Substitutions in a minibinder against an alpha/beta hydrolase

The target, an alpha/beta hydrolase from Alphaproteobacteria, or possibly one domain of it: MGPRPARRSRPVSFGRSVTGFVRYWGAGPRAVLALHCSLAHSGAWEGVARALGPGLHLTAPDILGHGKAPGIDPARDLHDQCYEAILPHLPEGHCDVIGHSFGATLALRLAEQRPDRIRSLTLIEPVLFAAAKSSGVFSAHLSEMADYAAAEARADRAATARAFLSVWGNGRAFEDLPAAQQTYATERIHLIKAAEPALFEDSAGLVPRLREVAAPTLLVEGGESPGIIHAILDRMARDIPDTTRLCVPGAGHMVPITHPGPVAKAIRALFDRSAYGARSV

The starting minibinder, 69 residues long: MTVEEFIVTDDGYQAFGYVYAYLGEDPDFDSDEERDAKIDEAVSSWASEFGATDEEAELARQRLREEHA

The predicted pose of the binder on its target:
């Protein structure tokens, strides 16, 4: 049938829009960049975006290889190319940056390399394992990932996705996820391996520069997340000059999706104490 | 509880975050029937995982259908 007259009087109540592989929420004056975790996409920010409420303009690109974003170049370091791809989406002037998991490591890189652009930094479940290499839990983490390593070594993509998500997922068995989600993770599991140089060997050089993060920083973990996350946050809290921490009881690694209310509340408190606008004196 | 009250609760934020993660990158629908079926599936999955009440599930479905109408 021909198109019906558009009912433009009732857009999405919080002003969400999508352009290509970028999602936007709101039209307020405070610019925010949000960077999703591996194996997700920009839609993962919906709950947090709604809970943050008015006054914001939130931009969330799909990271390379995810959602509708272009694929990766396998000849290049994953973190380098993902970082380059998010730079065009950085709003003009100052902005707040929120990152989850792999996205948190990109957010950290941005705060280290563009400190004059970053008003505040939120790192949710940052998977910068290199930061915890001297921790007593590092070898325990490698043991926890043994099934992942075995499946990856035999190139069994579905078993690799299953093993990865048994540690980093939302607690549901992989076989109980909808078939589309199983397929999405399986088709993209190579991105987990591709990230290893940056996450385990710190190929982007992030750990030595933690002390250089000038932005007020919120560190978020789930209370039931893998133990290595707490060790990473301990190192970040020691080295980043201005930090606050949130541990969300009952939450795992997917905390911004499963517990967006508590996460957004802490982010809002950070925004309230982070100066909007000009630097004085 | 009204739809407007639900959508600003912690459970409401969780429901919408979950459903949009469930629906994928760009939830376009070919028909009203496909839209309603996909929304129902996603809301039922959320309600099962988090123990949502029948009332909460219906409020979520109502708002989601309005958002995609």
């Amino acid at each position: 049938m021909g198109p019906r007259p558009a009912r433009r009087s009732r857009p999405v109540s919080f002003g969400r829009s999508v352009t290509g592989f970028v999602r936007y929420w709101g039209a307020g004056p405070r610019a925010v960049l949000a960077l999703h975790c591996s194996l997700a996409h920009s839609g993962a920010w919906e709950g947090v975006a709604r809970a943050l409420g008015p006054g914001l303009h939130l931009t969330a690109p799909d990271i390379l290889g995810h959602g509708k974003a272009p694929g990766i170049d396998p000849a290049r370091d994953l973190h380098d190319q993902c970082y380059e791809a998010i730079l065009p989406h950085l709003p003009e002037g100052h902005c707040d940056v929120i990152g989850h998991s792999f996205g948190a490591t990109l957010a950290l890189r941005l705060a280290e390399q563009r400190p004059d652009r970053i008003r505040s930094l939120t790192l949710i479940e940052p998977v910068l394992f290199a930061a915890a290499k001297s921790s007593g839990v590092f070898s325990a983490h490698l043991s926890e990932m043994a099934d992942y390593a075995a499946a990856e070594a035999r190139a069994d993509r579905a078993a690799t996705a299953r093993a990865f998500l048994s540690v980093w997922g939302n607690g549901r068995a992989f076989e109980d996820l909808p078939a589309a989600q199983q397929t999405y993770a399986t088709e993209r599991i190579h991105l987990i391996k591709a990230a290893e140089p940056a996450l385990f060997e710190d190929s982007a050089g992030l750990v030595p520069r933690l002390r250089e993060v000038a932005a007020p920083t919120l560190l978020v973990e789930g209370g039931e997340s893998p133990g290595i996350i707490h060790a990473i946050l301990d190192r970040m809290a020691r080295d980043i000059p201005d930090t606050t921490r949130l541990c969300v009881p009952g939450a795992g690694h997917m905390v911004p999706i499963t517990h967006p209310g508590p996460v957004a509340k802490a982010i809002r408190a950070l925004f309230d104490r982070s100066a909007y606008g000009a630097r004085s004196v | 509880m009204t739809v407007e009250e639900f959508i600003v609760t912690d459970d409401g934020y969780q429901a919408f975050g979950y459903v949009y993660a469930y629906l994928g990158e760009d939830p376009d629908f070919d028909s009203d029937e496909e839209r309603d079926a996909k929304i129902d599936e996603a809301v039922s999955s959320w309600a099962s995982e988090f123990g949502a009440t029948d009332e909460e599930a219906e409020l979520a479905r109502q708002r989601l259908r309005e958002e995609h109408a």

The site includes the target's helical residues E46, R50, Q181, I257, T258 and P260, and its loop residues H41, N170, R172 and P178. The binder meets it mainly through helix 2, with further contacts from the following loop and helices 3 and 4. All structures and binding outcomes here are computed, and none is measured. Each variant is built on and compared with the template, the best design so far.

Would the R63Q variant bind the target more weakly than the template, or more strongly?

Prediction: More weakly, most likely. The substitution removes a positive charge from binder helix 4, but neither arginine nor glutamine keeps a steady contact with the target, so the contacts leave the loss unexplained.

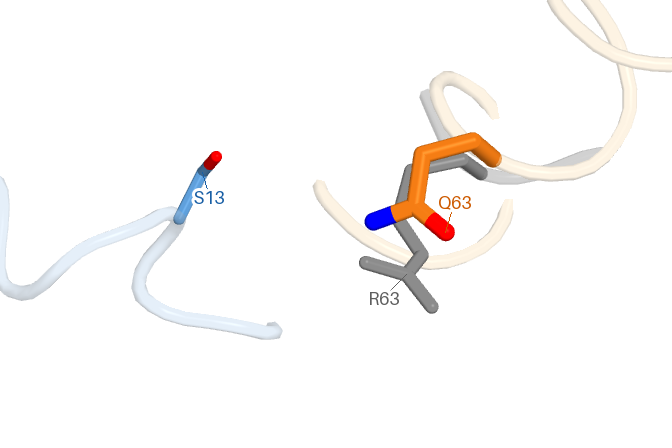
R63Q near target S13, with the old side chain in gray, the new one in orange and the target in blue. Only one of the repeated predictions is pictured each time, with dashes for its possible hydrogen bonds; the text counts only contacts that most of the models share.

Is a colleague right that the variant with Y20R, D26E and E49R binds more poorly?

Prediction: Yes, far more poorly, with no reliable placement on the target. In the template, Y20 in helix 2 lies against target R16 and E46, loop residue D26 forms a salt bridge with target K68, and E49 in helix 3 touches target R172. Two new arginines facing target arginines may cause repulsion, though no substitution is tested alone.

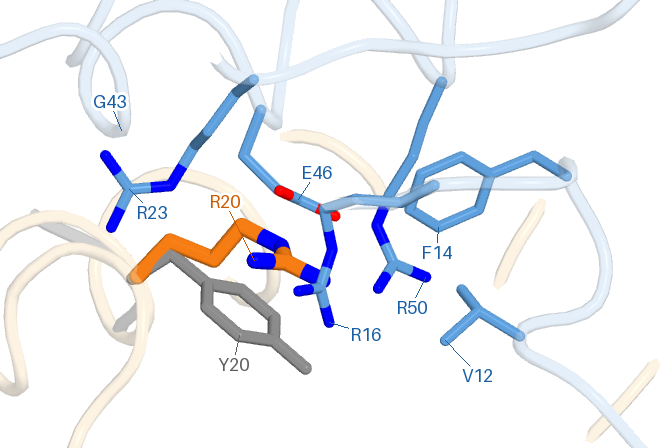
Y20R overlaid on the template's pose, among target residues including R16, R23, E46 and R50.

How do Y20H, Y22Q and E25R together affect complex formation?

Prediction: It is strongly disfavoured, and no dependable binding arrangement emerges. Helix 2 gives up two tyrosines: Y20, which hydrogen-bonds to target R16, and Y22, which rests on target P178. Loop residue E25, beside target H41 and R23, reverses charge. Lost aromatic surface and the new charge are both plausible causes.

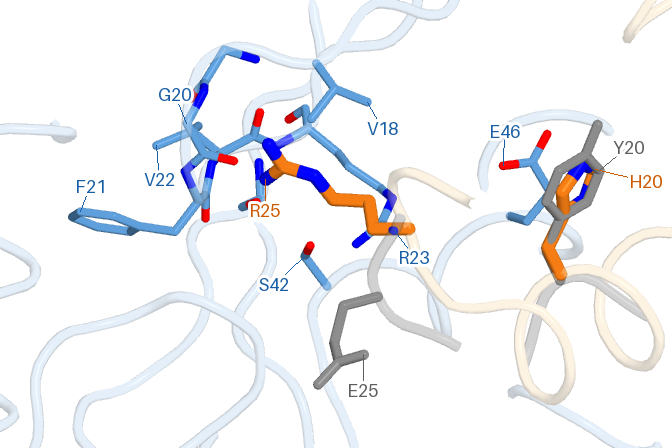
E25R and Y20H overlaid on the template's pose, near target F21, R23, S42 and E46.

Do Y13E, A21H and Y22L disrupt association with the target?

Prediction: Yes, severely. All three lie in helix 2. Y13 covers target R50, A51 and P260, whereas glutamate keeps only A51. The binder shifts, with H21 against target I257, L22 against target P178 and Q181, and new backbone hydrogen bonds from both. Binder Y18 trades its hydrogen bond with target R172 for one with N170. The new bonds apparently cannot offset the losses, which may include the ring at position 13.

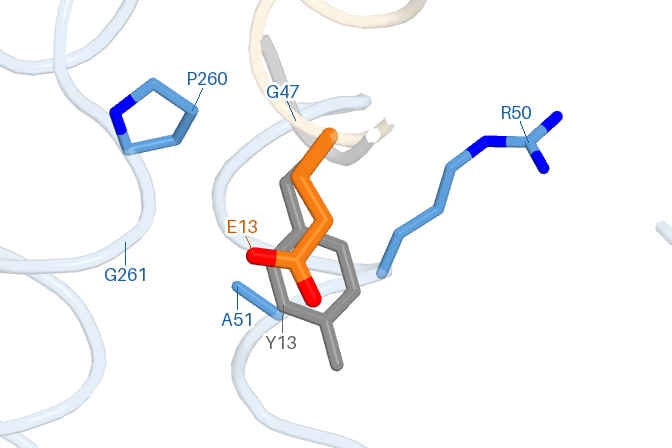
Y13E beside target R50, A51 and P260.

Would the E49M variant bind more weakly or more strongly?

Prediction: More strongly, most likely. In helix 3, glutamate lies against target R172 without forming a salt bridge, while methionine settles against target N170. An uncharged side chain may suit this spot because a poorly paired carboxylate is costly to shield from water. E49M is carried into the template.

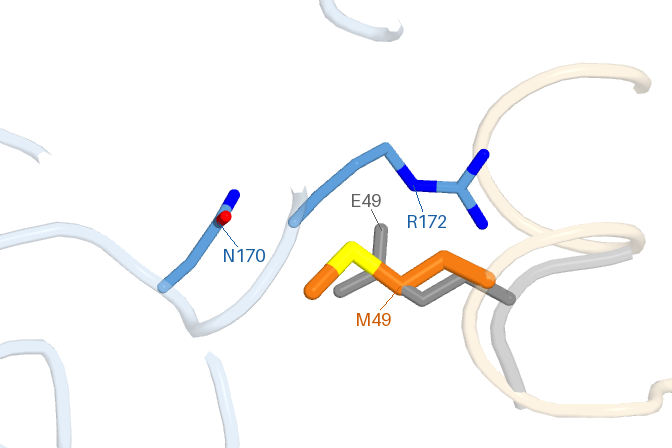
E49M with target N170 and R172.

A colleague expects the E25Q variant to bind more poorly. Is that so?

Prediction: No, binding is comparable. In the loop, E25 touches target H41, G67 and K68 but sits near the like charge of target D62. Glutamine removes that charge and hydrogen-bonds to target S42 and D62, while giving up the old contacts. The effects may cancel, and the template keeps E25.

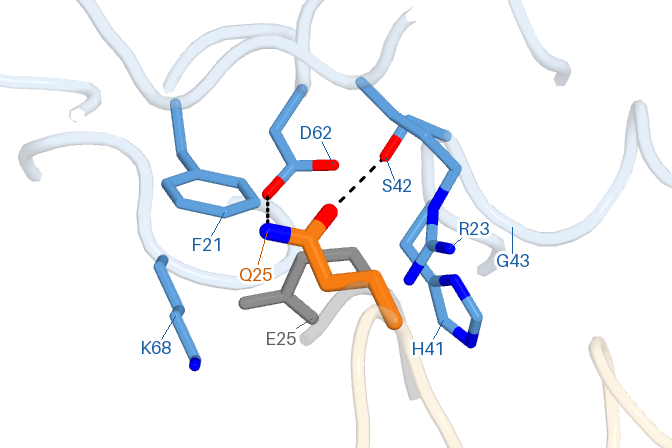
E25Q among target R23, H41, S42, D62 and K68.

What does E67P do to complex formation?

Prediction: It strongly disfavours it, leaving the binder's position uncertain. E67, late in helix 4, forms salt bridges with target R16 and R50 and a hydrogen bond with target S13. Proline offers none of these side-chain interactions and may also distort the helix.

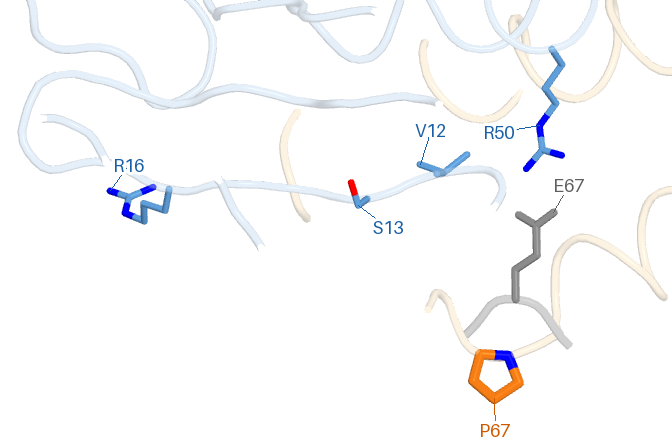
E67P near target S13, R16 and R50.

Do Y13K, E25K and H68Y disrupt association?

Prediction: Yes, severely, and the model finds no convincing complex. Y13K replaces the helix 2 ring lying on target R50 with a positive charge, and E25K puts another in the loop near target R23. H68, in helix 4, only grazes target R10 in the template. Repulsion is a reasonable suspicion, but the three effects cannot be separated.

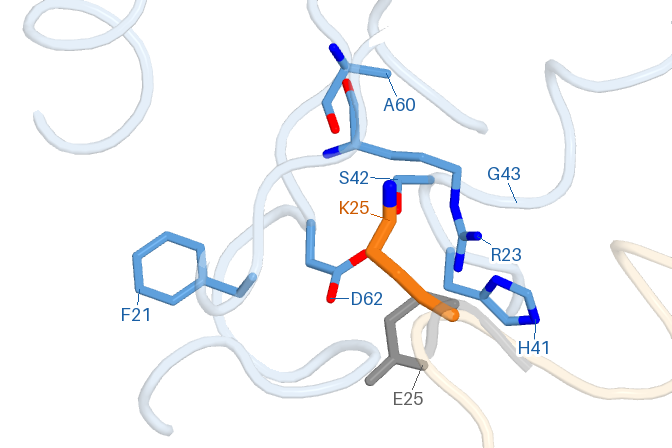
E25K overlaid on the template's pose, near target R23, H41 and D62.

Would the variant with Y13F, P27E and E56D bind more weakly or more strongly?

Prediction: Probably neither; they are roughly equal. F13 preserves the contacts with target R50, A51 and P260, suggesting that the tyrosine hydroxyl is dispensable. Loop position 27, previously free, gains salt bridges with target R16 and R23, while position 56 in helix 4 stays out of contact. Elsewhere, binder Q14 and E25 lose contacts, perhaps cancelling the gain. The template is unchanged.

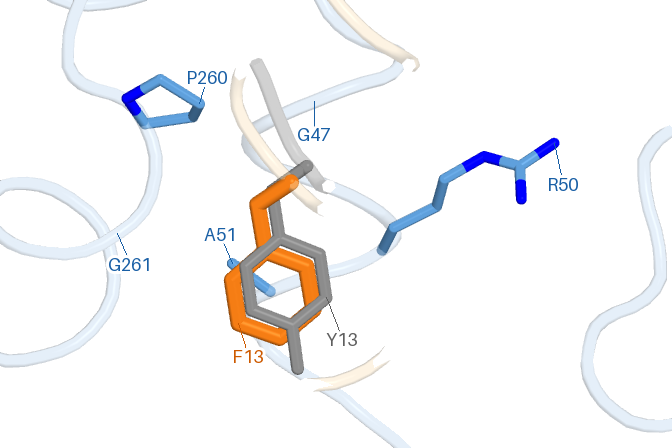
Y13F against target R50, A51 and P260.

Is it true, as a colleague thinks, that the variant with L23F, E25Q and A60L binds more poorly?

Prediction: No, it binds far more strongly. In helix 2, L23 has no steady contact, but F23 lies against target P178, and aromatic rings often pair well with proline. Binder Y22 moves from P178 to target Q181 and I257, and binder A21 gains target A44. Neither Q25 in the loop nor L60 in helix 4 keeps a target contact. Since E25Q alone changes little, L23F is a plausible contributor, though it is not isolated. All three join the template.

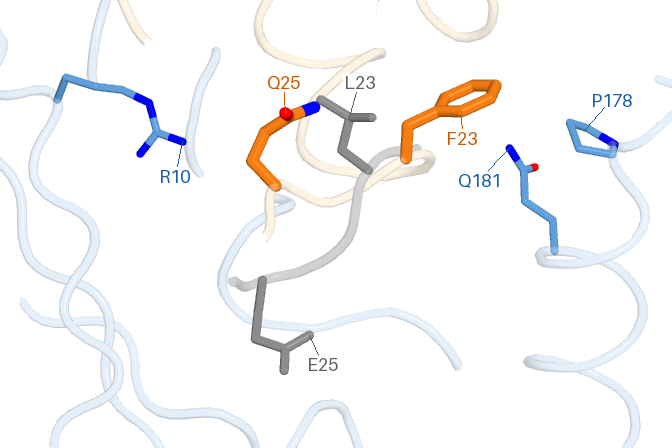
E25Q and L23F with target R10, P178 and Q181, the previous binder overlaid on the new pose.

What is the outcome of Y22M, G24P and E67Y for complex formation?

Prediction: It is disfavoured. In helix 2, Y22 contacts target N170, Q181 and I257, whereas methionine reaches P178 and Q181. Loop position 24 goes from no contact to brushing target R23 and H41. In helix 4, Y67 exchanges the salt bridge with target R50 for a backbone hydrogen bond to target R7. The binder shifts and its F23 leaves P178, so several losses may contribute.

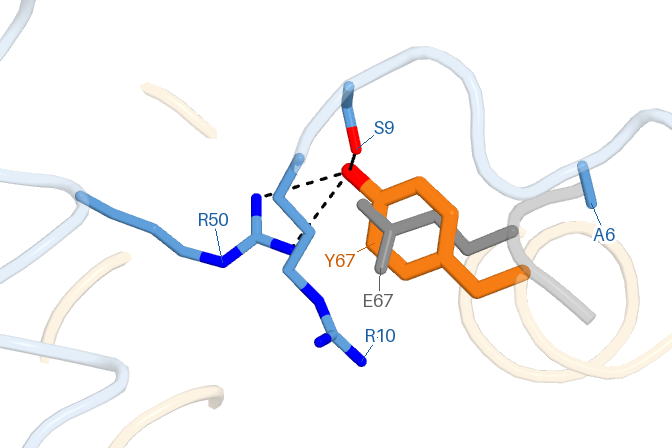
E67Y near target A6, S9, R10 and R50.

Does F16R disrupt association?

Prediction: Yes, it weakens it. F16 in helix 2 lies against target R50. Arginine gains a salt bridge with target E46 but brings its positive charge close to R50. The binder shifts, and its E67 loses the salt bridge to R50. The new ion pair seems not to repay those costs.

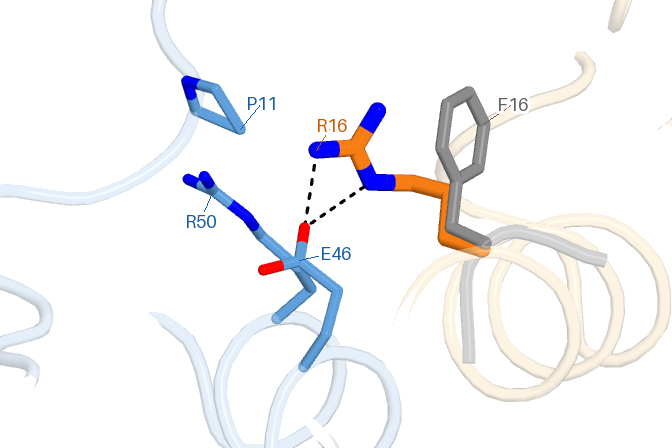
F16R with target P11, E46 and R50.

Would the V8I variant bind more weakly or more strongly?

Prediction: About equally, most likely. Neither side chain at this helix 1 position holds a contact with the target. A salt bridge appears between binder D26 and target K68 without an evident benefit, and the template keeps V8.

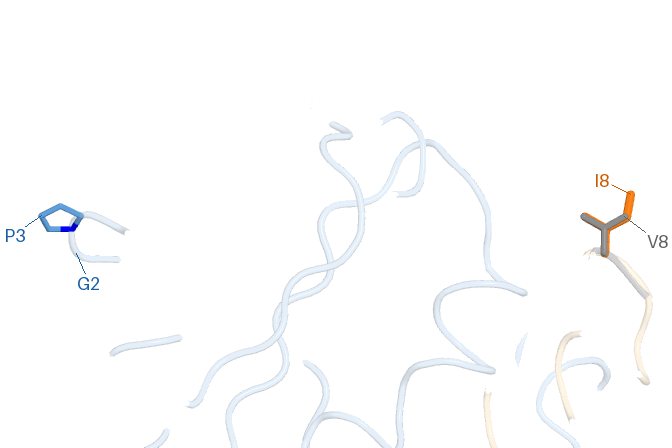
V8I near target G2 and P3.

Does the M49A variant bind more poorly, as a colleague supposes?

Prediction: No, binding is comparable. In helix 3, M49 touches target N170 and R172, and alanine retains only R172. This suggests that the earlier gain from E49M owes more to removing glutamate than to methionine's reach. M49 stays in the template.

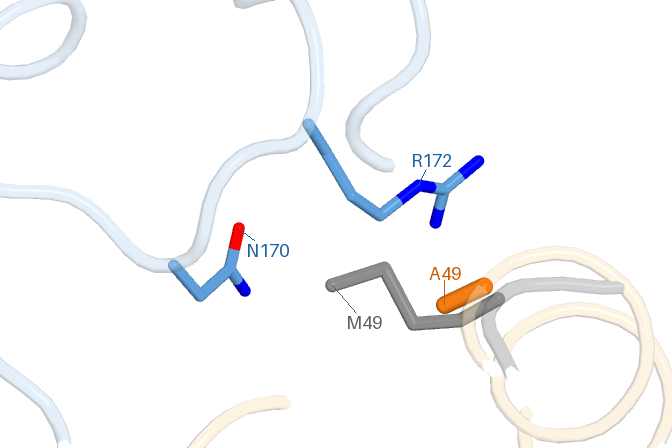
M49A with target N170 and R172.

How does Y22K affect complex formation?

Prediction: It is strongly disfavoured, and the binder cannot be placed with confidence. Y22 in helix 2 fits against target N170, Q181 and I257, with a backbone hydrogen bond to Q181. Lysine probably cannot replace the broad ring, and it brings a charge to an uncharged patch.

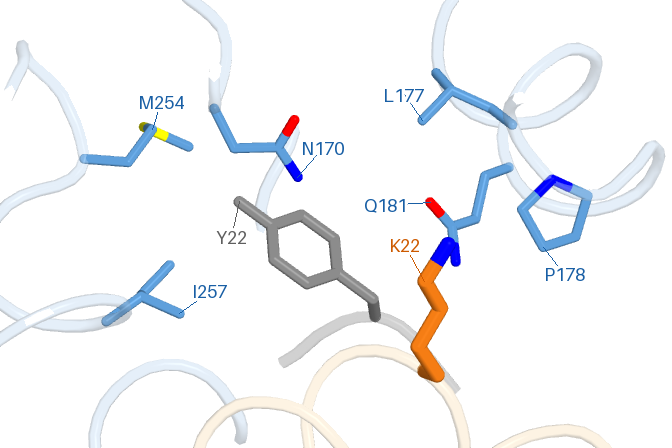
Y22K overlaid on the template's pose, among target N170, P178, Q181, M254 and I257.

The best design overall carries L23F, E25Q, E49M and A60L. It has a confidently modelled interface and is predicted to bind far better than the start: MTVEEFIVTDDGYQAFGYVYAYFGQDPDFDSDEERDAKIDEAVSSWASMFGATDEEAELLRQRLREEHA

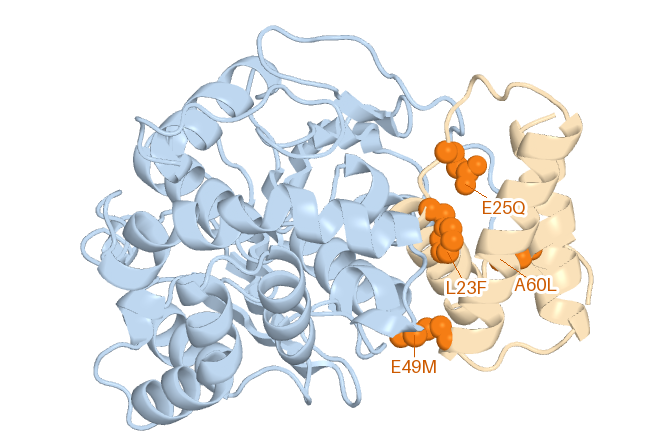
The final complex, with the target in pale blue, the binder in pale orange and the substituted side chains as orange spheres.

The predictions favour an aromatic face on binder helix 2: tyrosine or phenylalanine at 13 over target R50, A51 and P260, F16 against target R50, Y22 against target N170, Q181 and I257, and F23 on target P178. Single substitutions support F16 and Y22, while the evidence for 13 and 23 comes from combinations. Binder Y20 on target E46 and the small A21 beside target A44 and I257 complete this face.

Around it, the predictions favour an uncharged residue at binder position 49, either methionine or alanine, and glutamate at 67 to pair with target R50. Binder Q14 and F50 hold target T258, and binder S45 hydrogen-bonds to target R172, although these are never varied. Position 25 accepts glutamate or glutamine, and R63 is worth keeping despite its lack of contacts. The models argue against proline at 67, against replacing the interface rings with charged side chains, and against adding positive charge facing this arginine-rich site, since every variant that introduces lysine or arginine is predicted to bind worse.